Engineer: The target is an Hpt domain-containing protein from Desulfobulbus sp.: MKGQTYRQTIRDHLASAYLLTEEKIDAVLPAFLDTLLAHMLRLEKNLADNDLEQLAKSGHVLKGALLNLGLHELADMAHAIEQCCATPATVPELPQQVSRLRTEIASFTRQAPRRTKQR

The starting nanobody, numbered sequentially like the target: QVQLQESGGGLVQAGGSLRLSCTASGRTSSINSMGWFRQAPGKEREFVATVFWSYDVTDYADSVKGRFTISRDNAKNTVYLQMNSLKPEDTAVYYCAASSRFFFSRPSEAAYWGQGTQVTVSS

This is the structural model for those sequences.
């Protein structure tokens, strides 16, 4: 249910802010979702590596991708992660913050259409 | 701060080809798309082509479809515009642009601009 709401929000945003037709949205959305997921996975890798500089950079990139899809609440979560990286007292909060964002993104990227035709 | 530098403009006869390049430098991590616009004398800057940075998802102005191809080389932070079957109407200053948007086709949506490169197509 929540994933269906996110996907509709994305589609509405692409239609209204980018003025895309439904046909064009169908064509570009798989690439945009794959890109978002790749940014999320890179964020998790940087957390696992304890690389705060790269974690902040990947948080910034992920925030931008979420804004591009009209997912403002999720973009705020990515921004909070970026801010935690710059604030030493909040660094211990990062694993929970990243896990919560991953859960939200997984809710709509697991159901992404398969873009490649396979026989 | 992002700097965009175009190259590859010049004079070519109608029916000929040119390849433009645009290299981005500086804080490029916020760039999600790059593109080309052009401006003929006395006219407004118009969209030519755009490419999504992460994948080869592209779009073109109707006037150049089938003749122009945009491509990217992420390792060099560079986009290219291959222009084939050039017409006198393609004569313009060509501007590279970059945006934090995944997709853009209006000048107001660009965050960064190059200084432009002249393309002149003689009849």
């Amino acid at each position: 249910m929540k994933g269906q709401t996110y996907r509709q929000t994305i589609r509405d945003h692409l239609a209204s802010a980018y003025l895309l037709t439904e046909e064009k949205i169908d064509a570009v959305l798989p690439a945009f979702l794959d890109t978002l997921l790749a940014h999320m996975l890179r964020l998790e890798k940087n957390l696992a590596d304890n690389d705060l500089e790269q974690l902040a950079k990947s948080g910034h990139v992920l925030k931008g991708a979420l804004l591009n899809l009209g997912l403002h609440e999720l973009a705020d979560m990515a921004h909070a992660i970026e801010q935690c990286c710059a604030t030493p007292a909040t660094v211990p909060e990062l694993p929970q913050q990243v896990s919560r964002l991953r859960t939200e993104i997984a809710s709509f990227t697991r159901q992404a259409p398969r873009r490649t035709k396979q026989r | 701060q992002v700097q965009l530098q175009e190259s590859g403009g010049g004079l070519v006869q109608a029916g000929g080809s040119l390849r433009l390049s645009c290299t981005a430098s500086g804080r490029t991590s916020s760039i999600n798309s790059m593109g080309w616009f052009r401006q003929a004398p006395g006219k407004e800057r118009e969209f030519v082509a755009t490419v999504f940075w992460s994948y080869d998802v592209t779009d073109y102005a109707d006037s150049v479809k089938g003749r122009f191809t945009i491509s990217r080389d992420n390792a060099k932070n560079t986009v290219y515009l291959q222009m084939n079957s050039l017409k006198p109407e393609d004569t313009a200053v060509y501007y590279c642009a970059a945006s934090s948007r995944f997709f853009f086709s209006r000048p107001s949506e660009a965050a960064y601009w190059g200084q432009g490169t002249q393309v002149t197509v003689s009849s």

Analyst: Every structure and binding effect here is computed rather than measured.

Engineer: Tighter or looser binding after the nanobody swaps Y55→H and V57→I?

Analyst: Tighter, by prediction, so this candidate becomes the incumbent. In CDR2, H55 keeps the tyrosine's contact with target A31 but gives up packing against D34 and T35. I57, like valine, rests on target V28. Its extra carbon may fill that hydrophobic spot better, but neither swap can take sole credit.

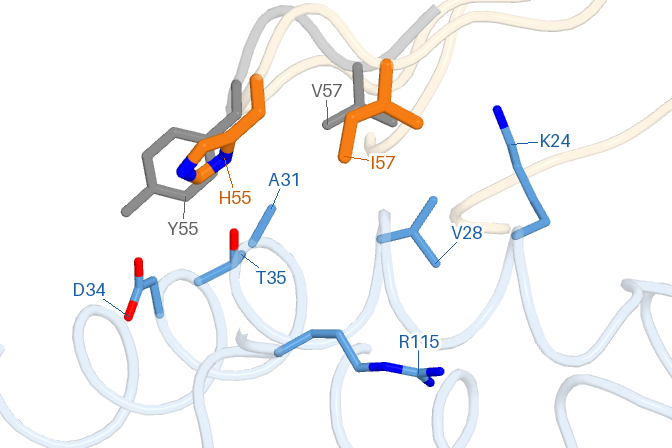
Y55→H and V57→I near target V28, A31, D34 and T35, with old side chains gray, new ones orange and target residues blue. In every panel, a dashed line is a polar contact in that particular model; the discussion ignores those that don't recur across predictions.

Engineer: Does the F102→L candidate retain less affinity than the incumbent?

Analyst: Yes, it is predicted to retain far less. In CDR3, F102 nestles among target F32, A65, N68 and L69, with a backbone hydrogen bond to N68. With leucine, no reliable binding arrangement emerges. Hydrophobicity alone seems insufficient where a broad, flat ring fits.

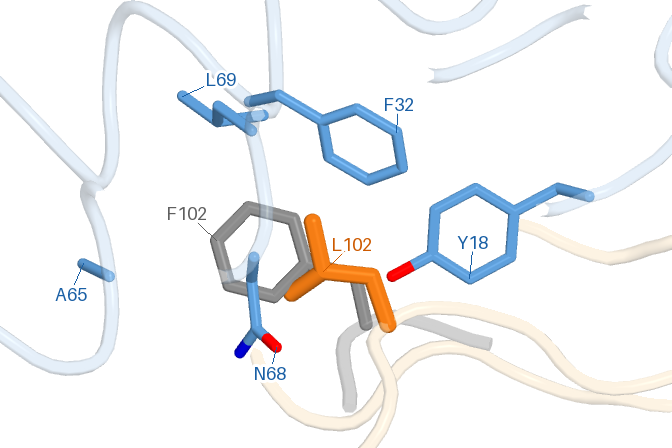
F102→L beside target F32, A65, N68 and L69.

Engineer: Does binding get worse or better with F52→L and S54→P?

Analyst: Much worse, the prediction says. In the incumbent's CDR2, F52 covers target A31, F32 and T35, and S54 touches T35. The candidate cannot be placed with confidence. Leucine removes a ring and proline restricts the backbone, so either could be responsible.

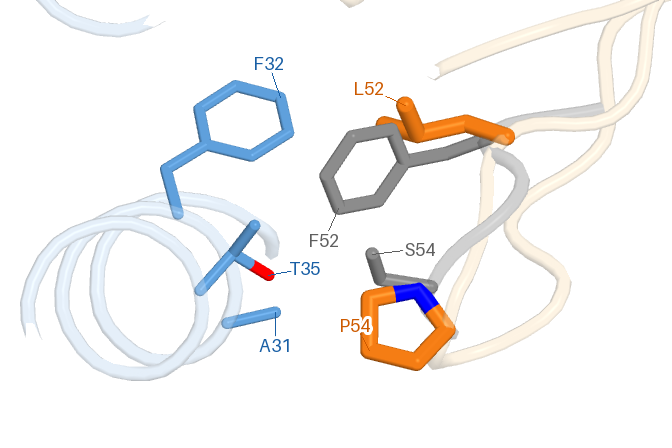
F52→L and S54→P beside target A31, F32 and T35.

Engineer: Which direction does binding move with S54→N and H55→Y?

Analyst: Downward, as modelled. N54 only grazes target T35, where serine makes steady contact. Y55 keeps target A31 and adds D34, yet that does not rescue the pair. Asparagine may fit the helix surface poorly, though the swaps' effects cannot be separated.

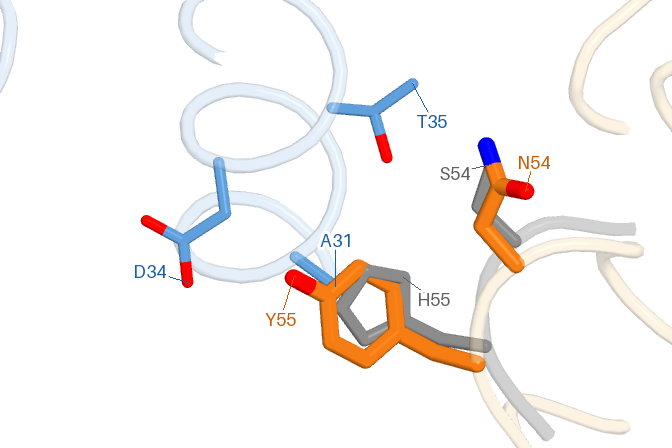
S54→N and H55→Y near target A31, D34 and T35.

Engineer: Tighter or looser after S100→W and R101→F?

Analyst: Looser, by prediction. W100 keeps serine's backbone hydrogen bond to target N68 and gains nothing for its bulk. F101 still lies against target Y18 but loses arginine's hydrogen bond to the backbone of target A17. A phenyl ring cannot donate that bond, which may contribute to the drop.

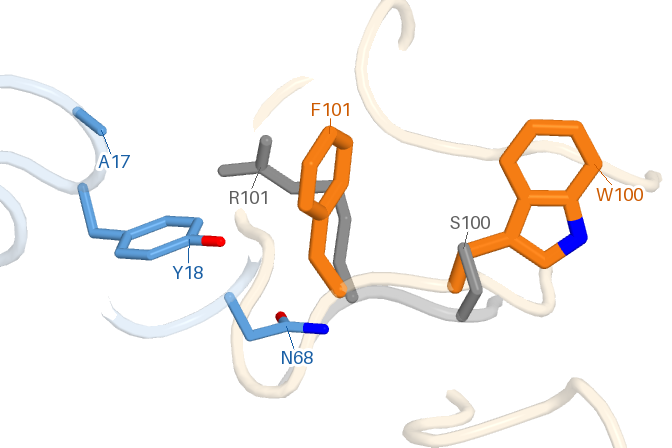
S100→W and R101→F near target A17, Y18 and N68.

Engineer: Does I57→E retain less affinity than the incumbent?

Analyst: Yes, its computed affinity is lower. Glutamate still meets target V28, but a charge probably suits that nonpolar neighbor poorly. Elsewhere, binder F102 loses its backbone bond to target N68, while binder S54 trades packing on target T35 for a hydrogen bond.

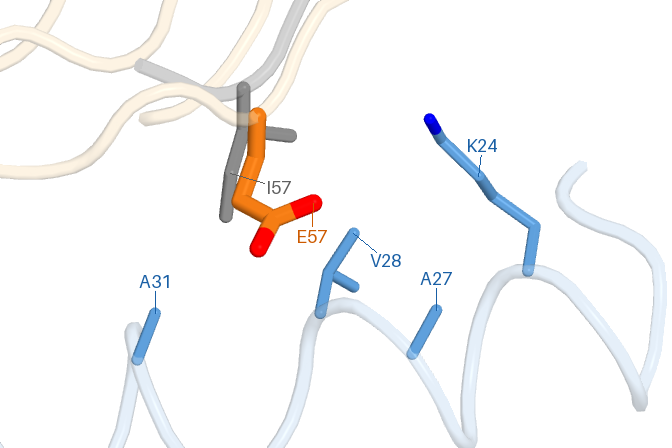
I57→E near target K24, A27, V28 and A31.

Engineer: Does binding get worse or better with S29→G?

Analyst: Most likely neither, according to the prediction, so the incumbent stays. This CDR1 position only brushes target V61 with either residue, so there seems little to gain or lose.

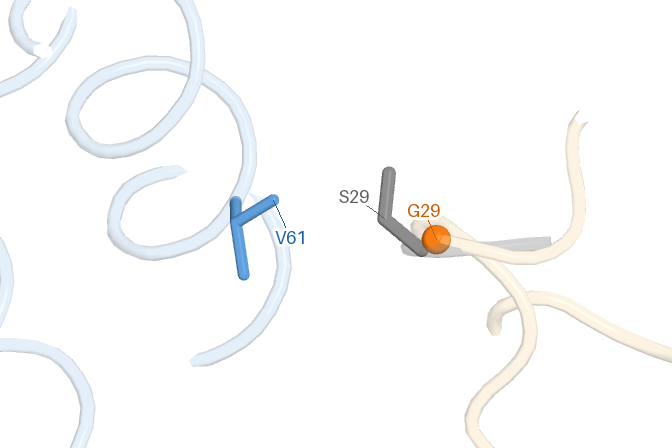
S29→G near target V61.

Engineer: Which direction does binding move with F103→W?

Analyst: Upward, as modelled, and W103 joins the incumbent. Phenylalanine contacts target Y18, L20 and K24. Tryptophan keeps those and reaches V28 and F32, plausibly burying more hydrophobic surface. Binder D59 also gains a salt bridge with target K24, and binder S54 switches from packing against target T35 to hydrogen bonding with it.

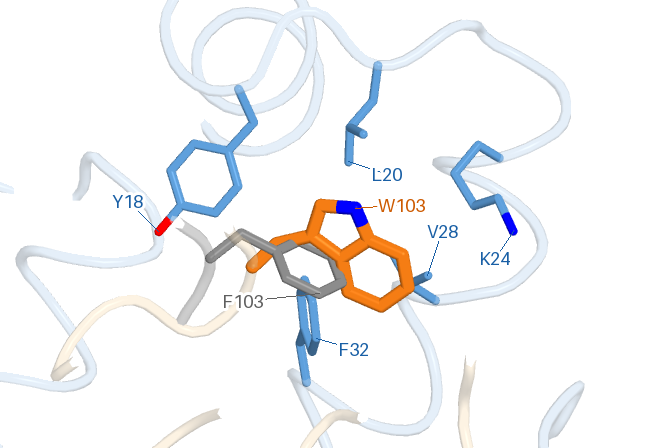
F103→W among target Y18, L20, K24, V28 and F32.

Engineer: Tighter or looser after W103→V?

Analyst: Far looser, by prediction. Valine keeps target Y18 and F32 but loses L20, K24 and V28. The nanobody shifts, and its R101 loses the bond to target A17's backbone. This short, branched side chain probably cannot span the patch.

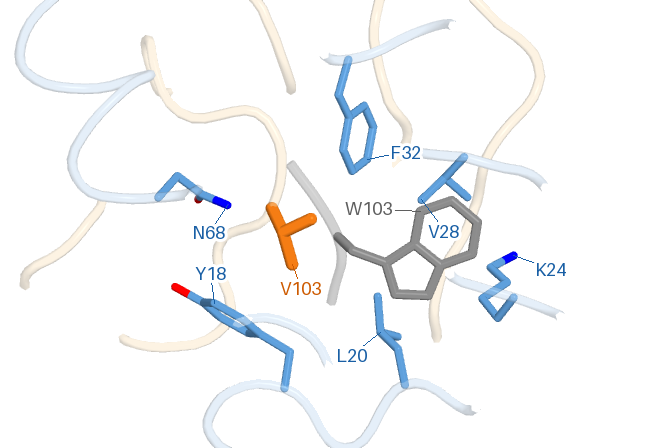
W103→V among target Y18, L20, K24, V28 and F32.

Engineer: Does a candidate with H55→Y, I57→V and W103→L retain less affinity than the incumbent?

Analyst: Yes, far less is expected. In the incumbent, H55 touches target A31 and hydrogen bonds to T35, I57 meets target V28 and A31, and W103 spans its hydrophobic patch. The candidate has no dependable placement, so contacts cannot show which swap matters. It undoes the earlier favorable CDR2 pair while shrinking position 103.

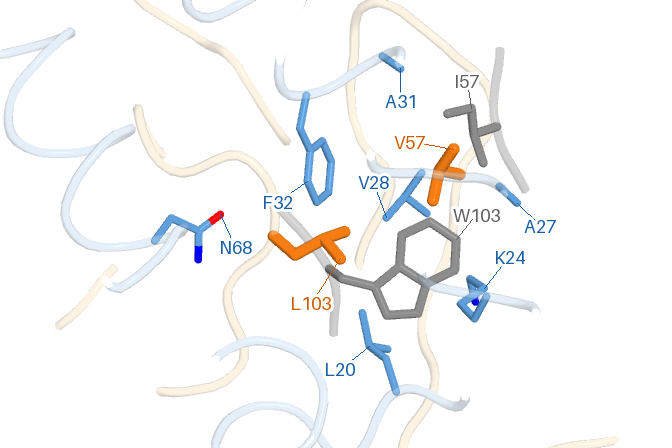
I57→V and W103→L near target L20, V28, A31 and F32.

Engineer: Does binding get worse or better with I57→V and F102→N?

Analyst: Much worse, as computed. V57 keeps target V28 but loses A31. N102 still contacts target F32 and hydrogen bonds to N68, but loses A65 and L69. Binder W103 lets go of target F32, and binder S54 reverts from bonding to packing at target T35. A new contact between binder R106 and target L19 does not compensate. Lost hydrophobic packing is the likely cost, and both swaps may contribute.

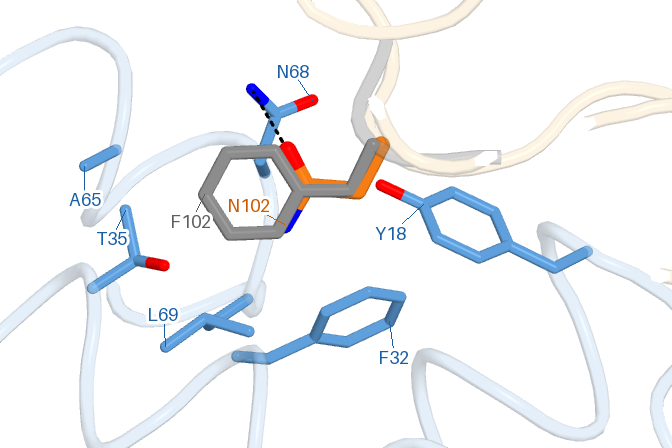
F102→N beside target F32, A65, N68 and L69.

Engineer: Which direction does binding move with F52→R, S54→P and S100→K?

Analyst: Sharply downward in the prediction, with no convincing complex. Arginine brings charge where F52 covers target A31, F32 and T35. Proline removes the hydroxyl available to bond with target T35. S100 bonds to target N68 through its backbone, which lysine could in principle preserve, but the blame cannot be divided.

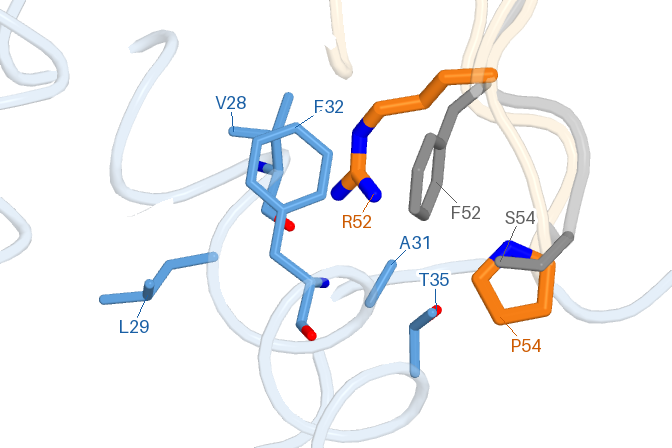
F52→R and S54→P, laid onto the incumbent's pose, near target A31, F32 and T35.

Engineer: Tighter or looser after D59→R and F102→V?

Analyst: Far looser, by prediction, and the binding geometry is uncertain. Arginine replaces the salt-bridge partner of target K24 with a like charge, and valine removes the ring lying against target F32, A65 and L69. Either could be damaging.

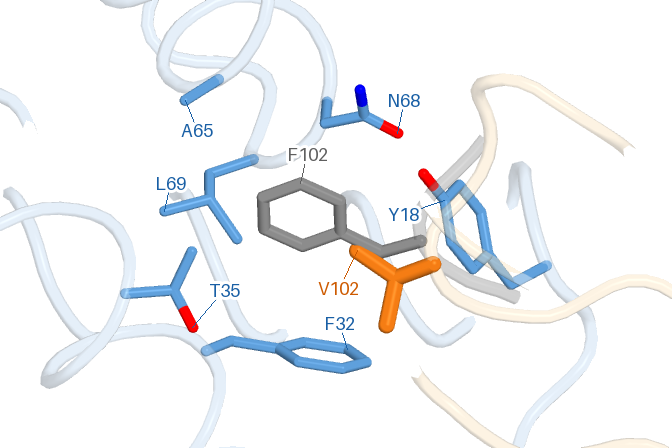
F102→V, laid onto the incumbent's pose, near target F32, A65, N68 and L69.

Engineer: Does F52→I retain less affinity than the incumbent?

Analyst: Yes, its modelled affinity is far lower, and it finds no trustworthy fit. This swap isolates position 52. Isoleucine is still hydrophobic, so the ring's size and flat shape probably matter against target A31, F32 and T35.

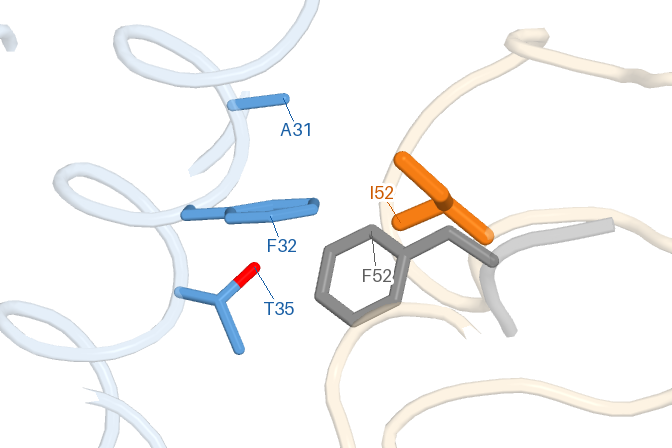
F52→I beside target A31, F32 and T35.

Engineer: Does binding get worse or better with F52→K, S54→E and T58→D?

Analyst: Much worse, the prediction says, with no clear docking arrangement. Charged residues replace the F52 ring, the serine that bonds to target T35, and a threonine that only skims target K24. Given F52→I, losing the ring might be enough, although the other swaps may add to it.

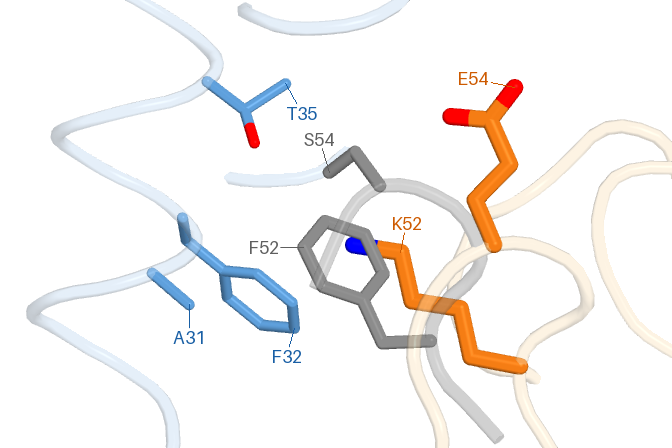
F52→K and S54→E beside target A31, F32 and T35.

Engineer: Which direction does binding move with S54→Y, T58→R and W103→L?

Analyst: Upward, as modelled, and all three enter the incumbent. Y54 trades serine's hydrogen bond for packing against target T35 and H39. R58 makes no lasting contact, where threonine hardly reaches target K24. L103 keeps target Y18, L20 and F32 but releases K24 and V28. Binder I57 gains target F32, binder F102 adds a backbone bond to target Y18, and binder F52 loses target A31. Tyrosine's reach may offset the smaller residue at 103, but no swap is isolated.

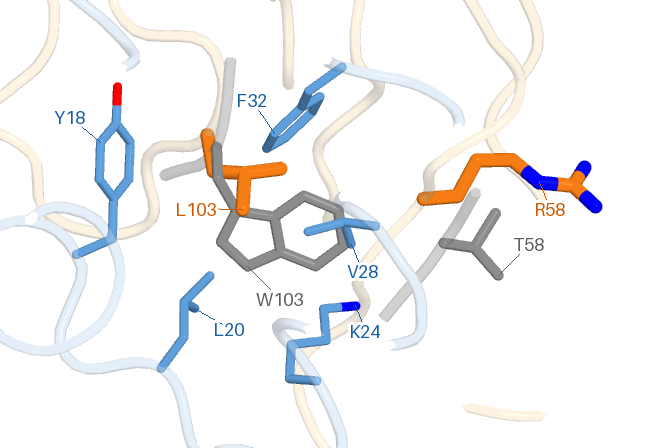
T58→R and W103→L near target Y18, L20, K24, V28 and F32.

Engineer: Which design is best overall?

Analyst: That candidate, which is predicted to bind far better than the start, with a confidently modelled interface. It carries S54→Y, Y55→H, V57→I, T58→R and F103→L: QVQLQESGGGLVQAGGSLRLSCTASGRTSSINSMGWFRQAPGKEREFVATVFWYHDIRDYADSVKGRFTISRDNAKNTVYLQMNSLKPEDTAVYYCAASSRFLFSRPSEAAYWGQGTQVTVSS

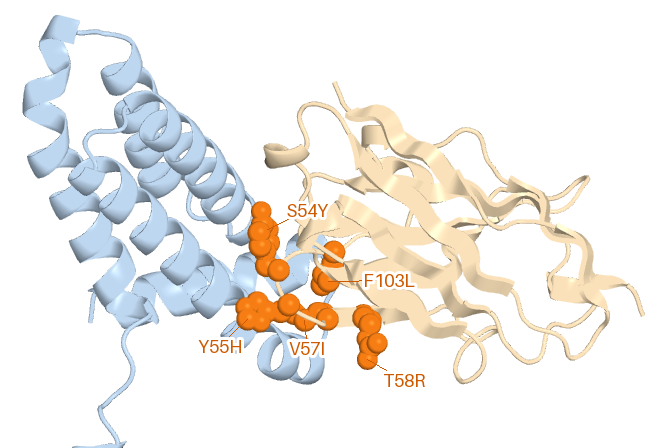
The whole final complex, with the target pale blue, the binder pale orange and side chains that differ from the start as orange spheres.

Engineer: What does this target want from a binder?

Analyst: The predictions favor phenylalanine rings at binder 52, against target F32 and T35, and at binder 102, against target F32, A65, N68 and L69. Binder 103 appears to need a hydrophobic side chain long enough to reach target L20 as well as Y18. Tryptophan helps alone, while leucine appears in both a favored and a disfavored combination.

Around that core, they favor nonpolar I57 on target V28 and, with their accompanying swaps, Y54 against target T35 and H39 and H55 bonding to target A31, D34 and T35. Polar support comes from binder D59 pairing with target K24, binder R101 bonding to target A17, and backbone bonds from binder 100 and 102 to target N68.

They disfavor nonaromatic replacements at binder 52 or 102, valine at 103 and glutamate at 57. Proline at 54 and arginine at 59 are suspect, but appear only alongside the loss of a key ring.